A phenylalanine on a helix, its aromatic ring within reach of a partner, is the landmark of this site on prefoldin subunit alpha from Archaeoglobales. Beside the helix run strands with backbone groups available for hydrogen bonding.

Target sequence: MSSEKEVQEKIATLQILQEEAEALQRRLMELEILENEYRKTLETLEFFESIDTSVEALMNLGGGVFAYVDVKNSKKMLVDIGSGVVVEREVGEAIEFVKNRIKKIEENQEKMTSMLQQVLSQAQRIQQELAARQQKE

Starting minibinder, 68 residues: STLAERLDGMIKVSLNQGLVPIRQLQRLVEEGEAEKEDVDELIRAMMRGDEEAQRRIARRIVEKDEAS

All structures and effects on binding described here come from a prediction model, with no laboratory test behind them.

The landmark is target Phe47. At the start, the binder's first helix lies along the target helix that carries it, binder loop residues 18 to 21 follow the strand around target Leu58, and the second helix begins beside target Glu56. Each design makes substitutions in the running best version of the binder and is compared with it.

## Design 1: Arg23Glu

The model estimates that Arg23Glu boosts binding. Near the start of the binder's second helix, Arg23 forms a salt bridge and a backbone hydrogen bond with target Glu56. Glutamate gives up the salt bridge but keeps the backbone bond, adds a hydrogen bond to the Glu56 backbone and touches target Val55. These gains may outweigh the cost of bringing like charges together. This design becomes the running best.

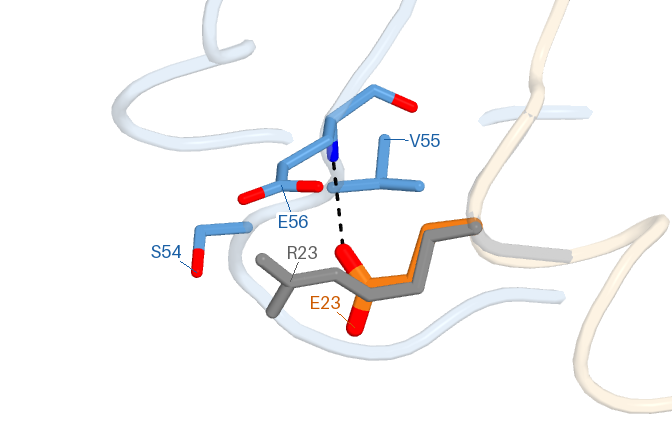
Arg23Glu beside target Val55 and Glu56, with the old side chain gray, the new one orange and target residues blue. Each close-up shows one of several predicted models, with close polar atoms joined by dashes; only those that persist from model to model count as bonds in the text.

## Design 2: Leu19Ile

Following Leu19Ile, predicted affinity decreases relative to the running best. The loop's leucine nestles against target Phe48, Ala57 and Met59, whereas isoleucine only grazes target Ala57 and Leu58. The two side chains are equal in size, but isoleucine branches closer to the backbone, which probably suits this hydrophobic pocket less well. Leu19 stays.

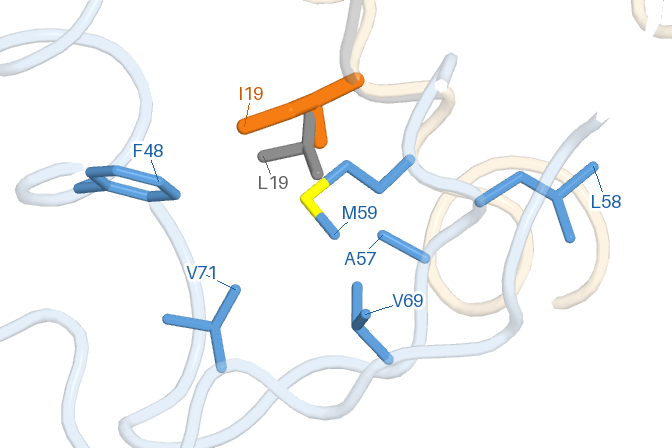
Leu19Ile among target Phe48, Ala57, Leu58 and Met59.

## Design 3: Val13Ser

For Val13Ser, modelled binding deteriorates. Both side chains touch target Phe47 from the binder's first helix, so the contacts alone do not explain the loss. A plausible reading is that a small, polar serine covers the aromatic ring less effectively than valine's methyl groups. Valine is retained.

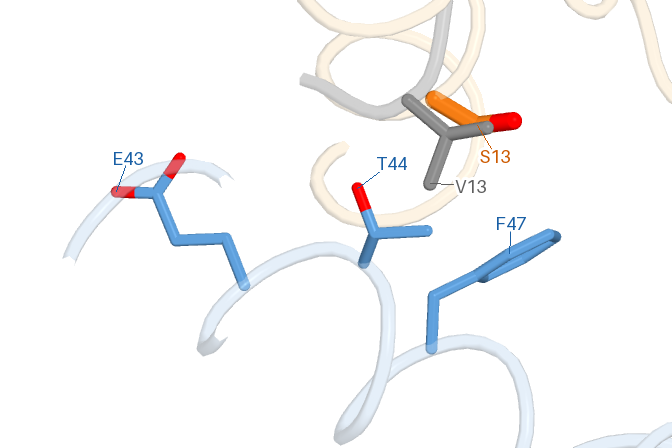
Val13Ser near target Thr44 and Phe47.

## Design 4: Gln17Ile + Val20Ile + Ile22His

The model estimates that Gln17Ile + Val20Ile + Ile22His strengthens binding. At the end of the first helix, Ile17 trades glutamine's hydrogen bond to target Thr44 for light contact with Thr44 and Met59. In the loop, Ile20 keeps the backbone bond to target Leu58 while its packing shifts from Leu58 to Phe66.

His22, opening the second helix, still lies against target Glu56, Ala57 and Leu58 but loses Tyr68. Binder positions 22 and 23 both lose their backbone-to-backbone bonds with Glu56. Better nonpolar packing may compensate, though no single substitution can be credited. All three pass into the running best.

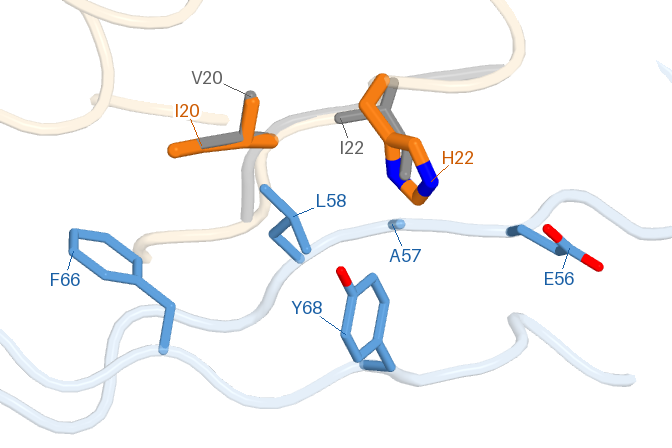
Ile22His and Val20Ile beside target Glu56, Ala57, Leu58, Phe66 and Tyr68.

## Design 5: Ile17Phe

With Ile17Phe, predicted affinity falls sharply. Where isoleucine brushes target Thr44 and Met59, phenylalanine presses against target Lys40, Thr41 and Thr44. More contact need not mean a better fit: the rigid ring may be too bulky for this polar stretch of helix. Ile17 is kept.

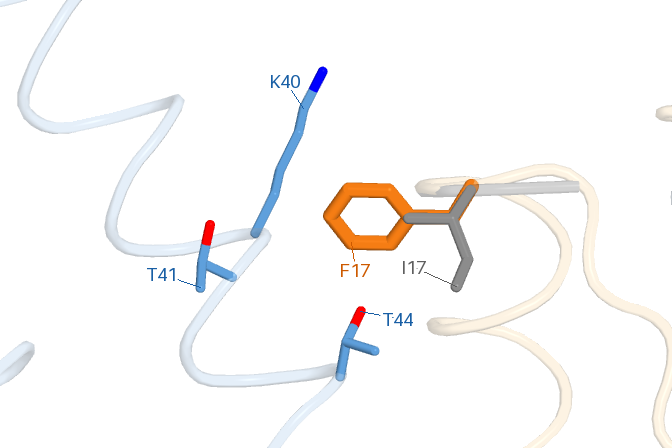
Ile17Phe beside target Lys40, Thr41 and Thr44.

## Design 6: Gly9Ala + Ile17His + His22Tyr

For Gly9Ala + Ile17His + His22Tyr, computed binding deteriorates against the running best. Ala9, in the first helix, skims target Phe47 just as glycine does. His17 gains a hydrogen bond to target Thr44, and Tyr22 adds one to target Glu56 along with contact to Tyr68. Binder Gln24, meanwhile, loses target Val55. These mostly added contacts do not account for the decline, and the set is dropped.

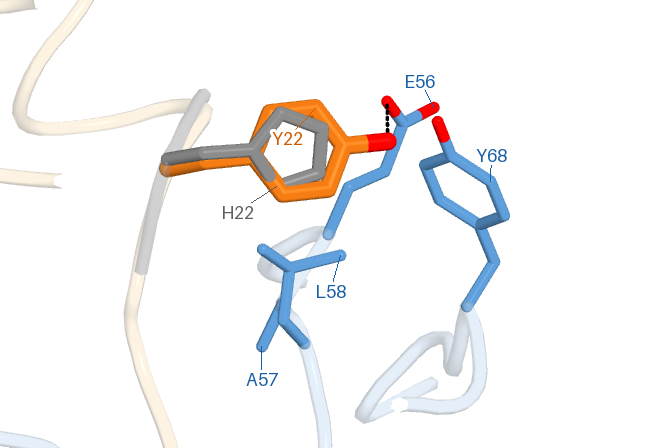
His22Tyr beside target Glu56, Ala57, Leu58 and Tyr68.

## Design 7: Asn16Glu

The model estimates that Asn16Glu diminishes binding. From the first helix, asparagine hydrogen-bonds to target Glu43 and to the backbone of target Lys40. Glutamate still touches Lys40 but makes neither bond, and it puts a negative charge near Glu43. Losing the amide's hydrogen bond donor and adding repulsion probably both contribute. Asn16 remains.

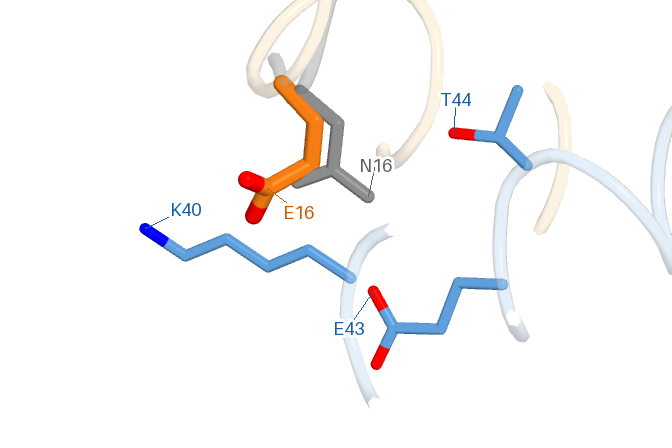
Asn16Glu near target Lys40, Glu43 and Thr44.

## Design 8: Gly18Leu

Following Gly18Leu, predicted affinity drops steeply. Gly18 opens the binder loop and forms a backbone hydrogen bond with target Asn60. With leucine, the model cannot place the binder reliably, so there are no new contacts to interpret. Glycine permits backbone angles and close approaches that are difficult for other residues, and this loop may need either. The substitution is discarded.

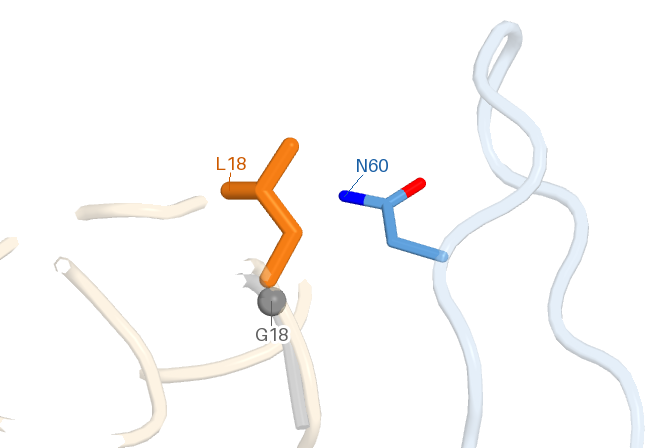
Gly18Leu next to target Asn60.

## Design 9: Ile20His

For Ile20His, modelled binding deteriorates greatly. Histidine preserves the backbone bond to target Leu58 and the contact with target Phe66, and even touches the Leu58 side chain. No lost contact explains the result, but a polar ring may be a poor substitute for an aliphatic group beside these hydrophobic residues. Ile20 stays.

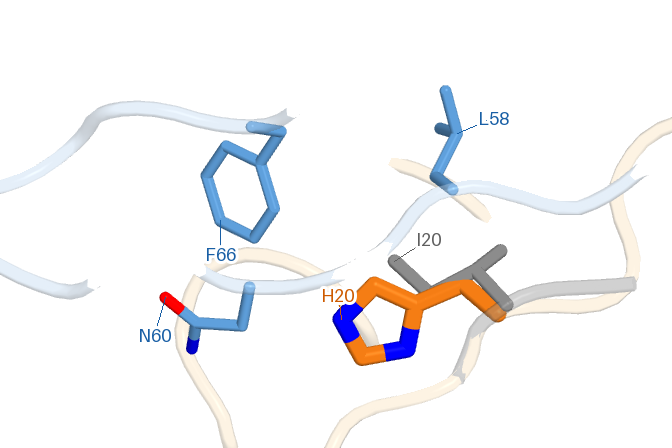
Ile20His among target Leu58, Asn60 and Phe66.

## Design 10: Gly18Asp

The model estimates that Gly18Asp weakens binding severely. Aspartate touches target Asn60 and hydrogen-bonds to it, but glycine's backbone-to-backbone bond is gone. Binder Ile17, Ile20 and His22 pick up interactions, while Val13 loses target Thr44, Leu19 loses target Phe48, and His22 no longer packs against target Glu56. The spread of changes suggests that a side chain here displaces the loop. Glycine is retained.

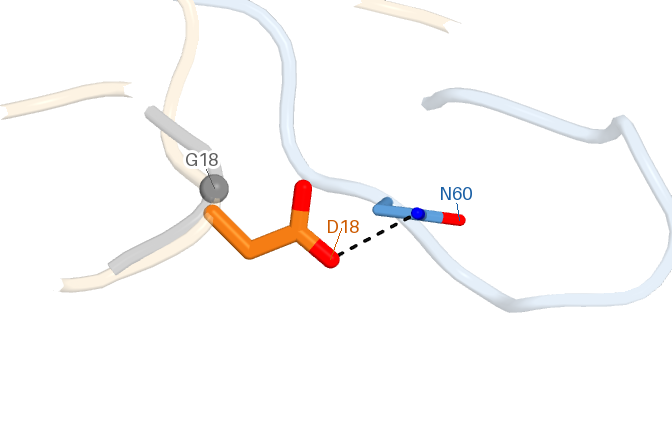
Gly18Asp next to target Asn60.

## Design 11: Ile17Lys + Gly18Asn + Glu23Asn

After Ile17Lys + Gly18Asn + Glu23Asn, predicted affinity is far below that of the running best. Lys17 hydrogen-bonds to target Thr41, Asn18 keeps the backbone bond with target Asn60, and Asn23 bonds to the backbone of target Ser54 and Glu56. Yet binder Leu19 again loses target Phe48, and His22 loses packing against target Glu56 and Ala57. Replacing the glycine is a likely cause, given the earlier single substitutions, although the other two may contribute. None is kept.

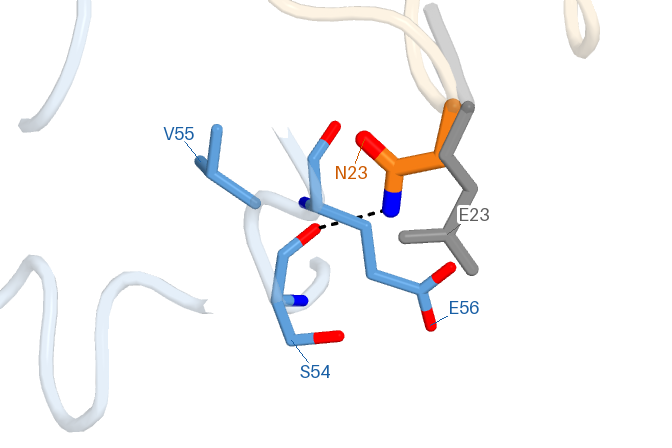
Glu23Asn beside target Ser54, Val55 and Glu56.

## Design 12: His22Tyr + Glu23Tyr + Arg27Asn

For His22Tyr + Glu23Tyr + Arg27Asn, all in the second helix, computed binding declines. Tyr22 adds contact with target Tyr68, but Tyr23 lacks glutamate's contact with target Val55 and its hydrogen bond to the Glu56 backbone. Short, neutral Asn27 cannot replace arginine's salt bridge to target Asp52, and binder Gln24 loses target Ile51. Any of these losses could matter, and the running best is unchanged.

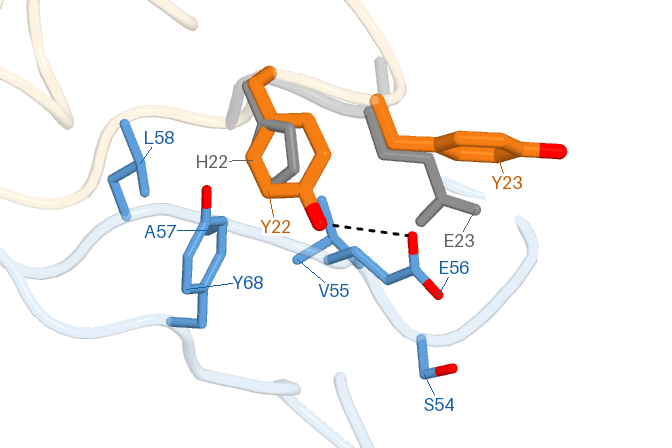
His22Tyr and Glu23Tyr along target Val55, Glu56, Ala57, Leu58 and Tyr68.

## Design 13: Val13Arg + Gln24Asp + Met47Leu

The model estimates that Val13Arg + Gln24Asp + Met47Leu greatly diminishes binding, and it finds no dependable arrangement of the complex. In the running best, Val13 meets target Thr44 and Phe47, Gln24 meets target Ile51 and Val55, and Met47, on the binder's third helix, meets target Phe66. Placing charges against two largely nonpolar patches is plausibly costly, but the three effects cannot be separated. The set is discarded.

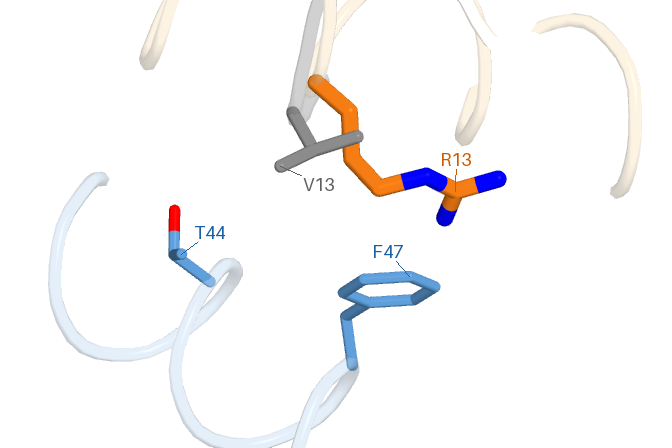
Val13Arg near target Thr44 and Phe47.

## Design 14: Ile20Ala

Following Ile20Ala, predicted affinity decreases sharply, and the binder's position becomes uncertain. Alanine is probably too short to reach target Phe66 as isoleucine does, and it favors an extended backbone less. Taken with valine and histidine, this suggests that position 20 prefers a branched aliphatic side chain. Ile20 remains.

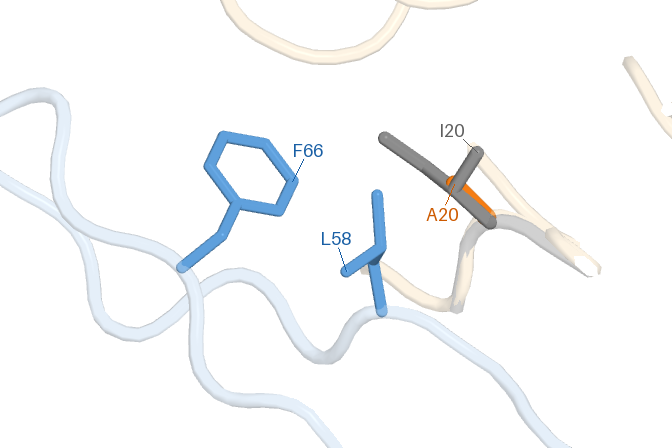
Ile20Ala near target Leu58 and Phe66.

## Design 15: Gln24Leu

For Gln24Leu, modelled binding improves. Leucine keeps glutamine's contacts with target Ile51 and Val55 and also reaches target Phe47. A nonpolar side chain likely suits this hydrophobic cluster better than an amide. Elsewhere, binder Ile17 settles against target Thr44 as Val13 leaves it, Leu19 reaches target Val71, and Glu23 regains its backbone-to-backbone bond with target Glu56. This design becomes the running best.

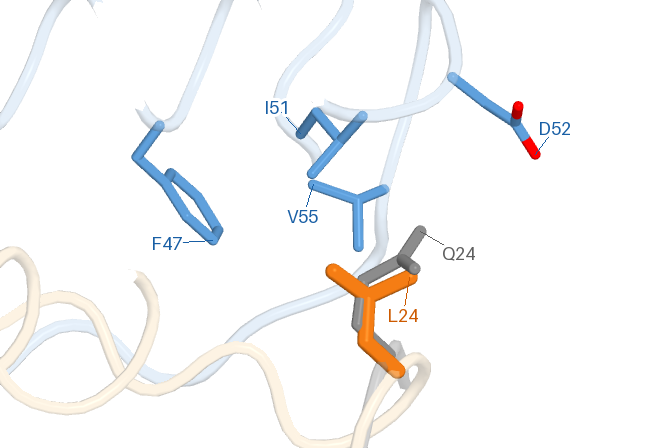
Gln24Leu among target Phe47, Ile51, Asp52 and Val55.

## Design 16: Gly18Arg + Leu24Arg + Arg27Lys

The model estimates that Gly18Arg + Leu24Arg + Arg27Lys weakens binding drastically, leaving no trustworthy placement. The substitutions remove the glycine facing target Asn60, put a charge where leucine meets target Phe47, Ile51 and Val55, and shorten the partner of target Asp52. The first two are the likelier liabilities, as lysine keeps the positive charge, but none is tested alone here. None carries forward.

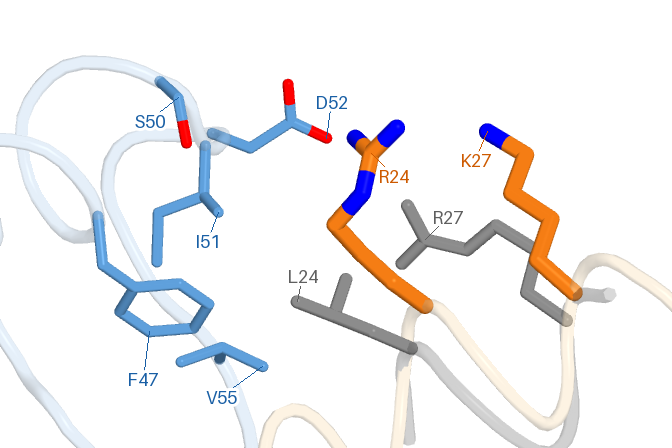
Leu24Arg and Arg27Lys near target Phe47, Ile51, Asp52 and Val55, with the variant laid onto the earlier design's pose.

## Design 17: Gly18Ile

With Gly18Ile, predicted affinity is much lower than for the running best. The model again cannot settle on a binding position, so the backbone bond with target Asn60 is no longer assured. Nonpolar and charged replacements fare alike, suggesting a constraint of space or backbone shape. Gly18 stays.

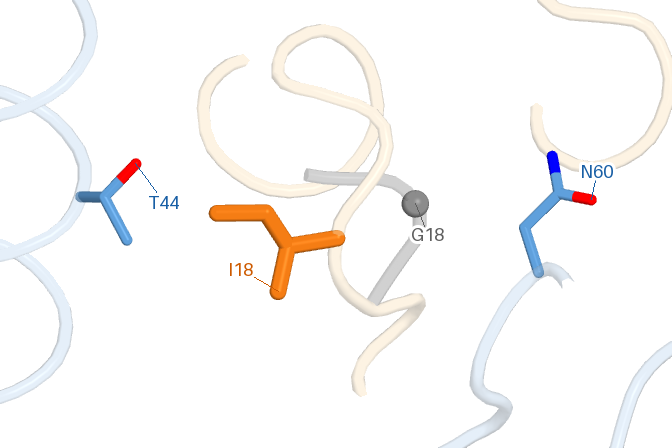
Gly18Ile near target Thr44 and Asn60.

## Design 18: Ile17Gln + His22Thr + Glu23Arg

For Ile17Gln + His22Thr + Glu23Arg, computed binding deteriorates. Gln17 restores the hydrogen bond to target Thr44, but the smaller Thr22 touches only target Leu58, losing Glu56 and Ala57. Arg23 keeps the backbone-to-backbone bond with target Glu56, yet forms no salt bridge and gives up Val55 and the additional hydrogen bond. Binder Asn16 also loses its bond to the target Lys40 backbone. Thinner contact along the strand may explain the decline, and the set is not kept.

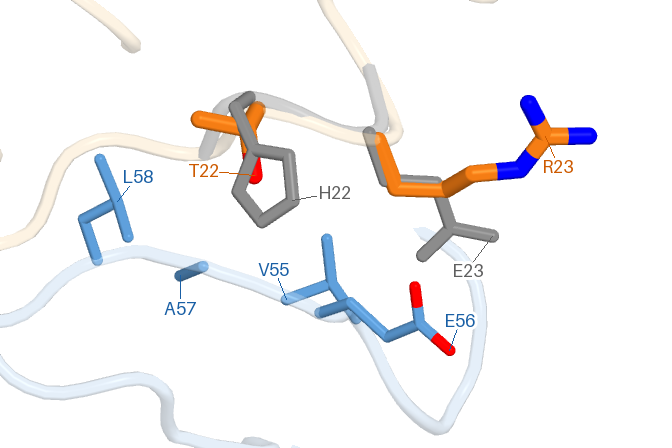
Glu23Arg and His22Thr beside target Val55, Glu56, Ala57 and Leu58.

## What the predictions favor

The best design overall is design 15, carrying Gln17Ile + Val20Ile + Ile22His + Arg23Glu + Gln24Leu. It is predicted to bind far better than the starting binder, with a confidently modelled interface.

Final sequence: STLAERLDGMIKVSLNIGLIPHELLQRLVEEGEAEKEDVDELIRAMMRGDEEAQRRIARRIVEKDEAS

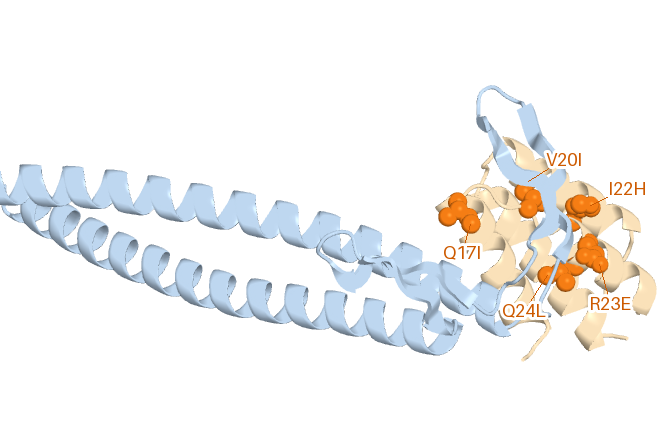
The whole final complex, with the target pale blue, the binder pale orange and side chains that differ from the start shown as orange spheres.

The predictions favor a binder that pairs its backbone with the target strand, through Gly18 to Asn60, Ile20 to Leu58 and Glu23 to Glu56, and surrounds that pairing with well-fitted nonpolar groups. Position 18 calls for glycine, position 19 for leucine against target Phe48, Ala57, Met59 and Val71, and position 20 for a branched aliphatic residue toward target Phe66, which binder Met47 also touches. Target Phe47 is covered by binder Val13, Pro21 and Leu24.

Around this core, the model favors Asn16 as a hydrogen bond donor to target Lys40 and Glu43, and glutamate over arginine at position 23. Ile17, His22 and the salt bridge from Arg27 to target Asp52 belong to the best design, though their individual worth is less certain.

The changes to avoid are any side chain at position 18, a bulky ring at 17, a negative charge at 16, early branching at 19, a tiny or polar residue at 20, and polar or charged groups against target Phe47. Extra hydrogen bonds and contacts do not by themselves improve predicted binding, particularly when the loop's fit is disturbed.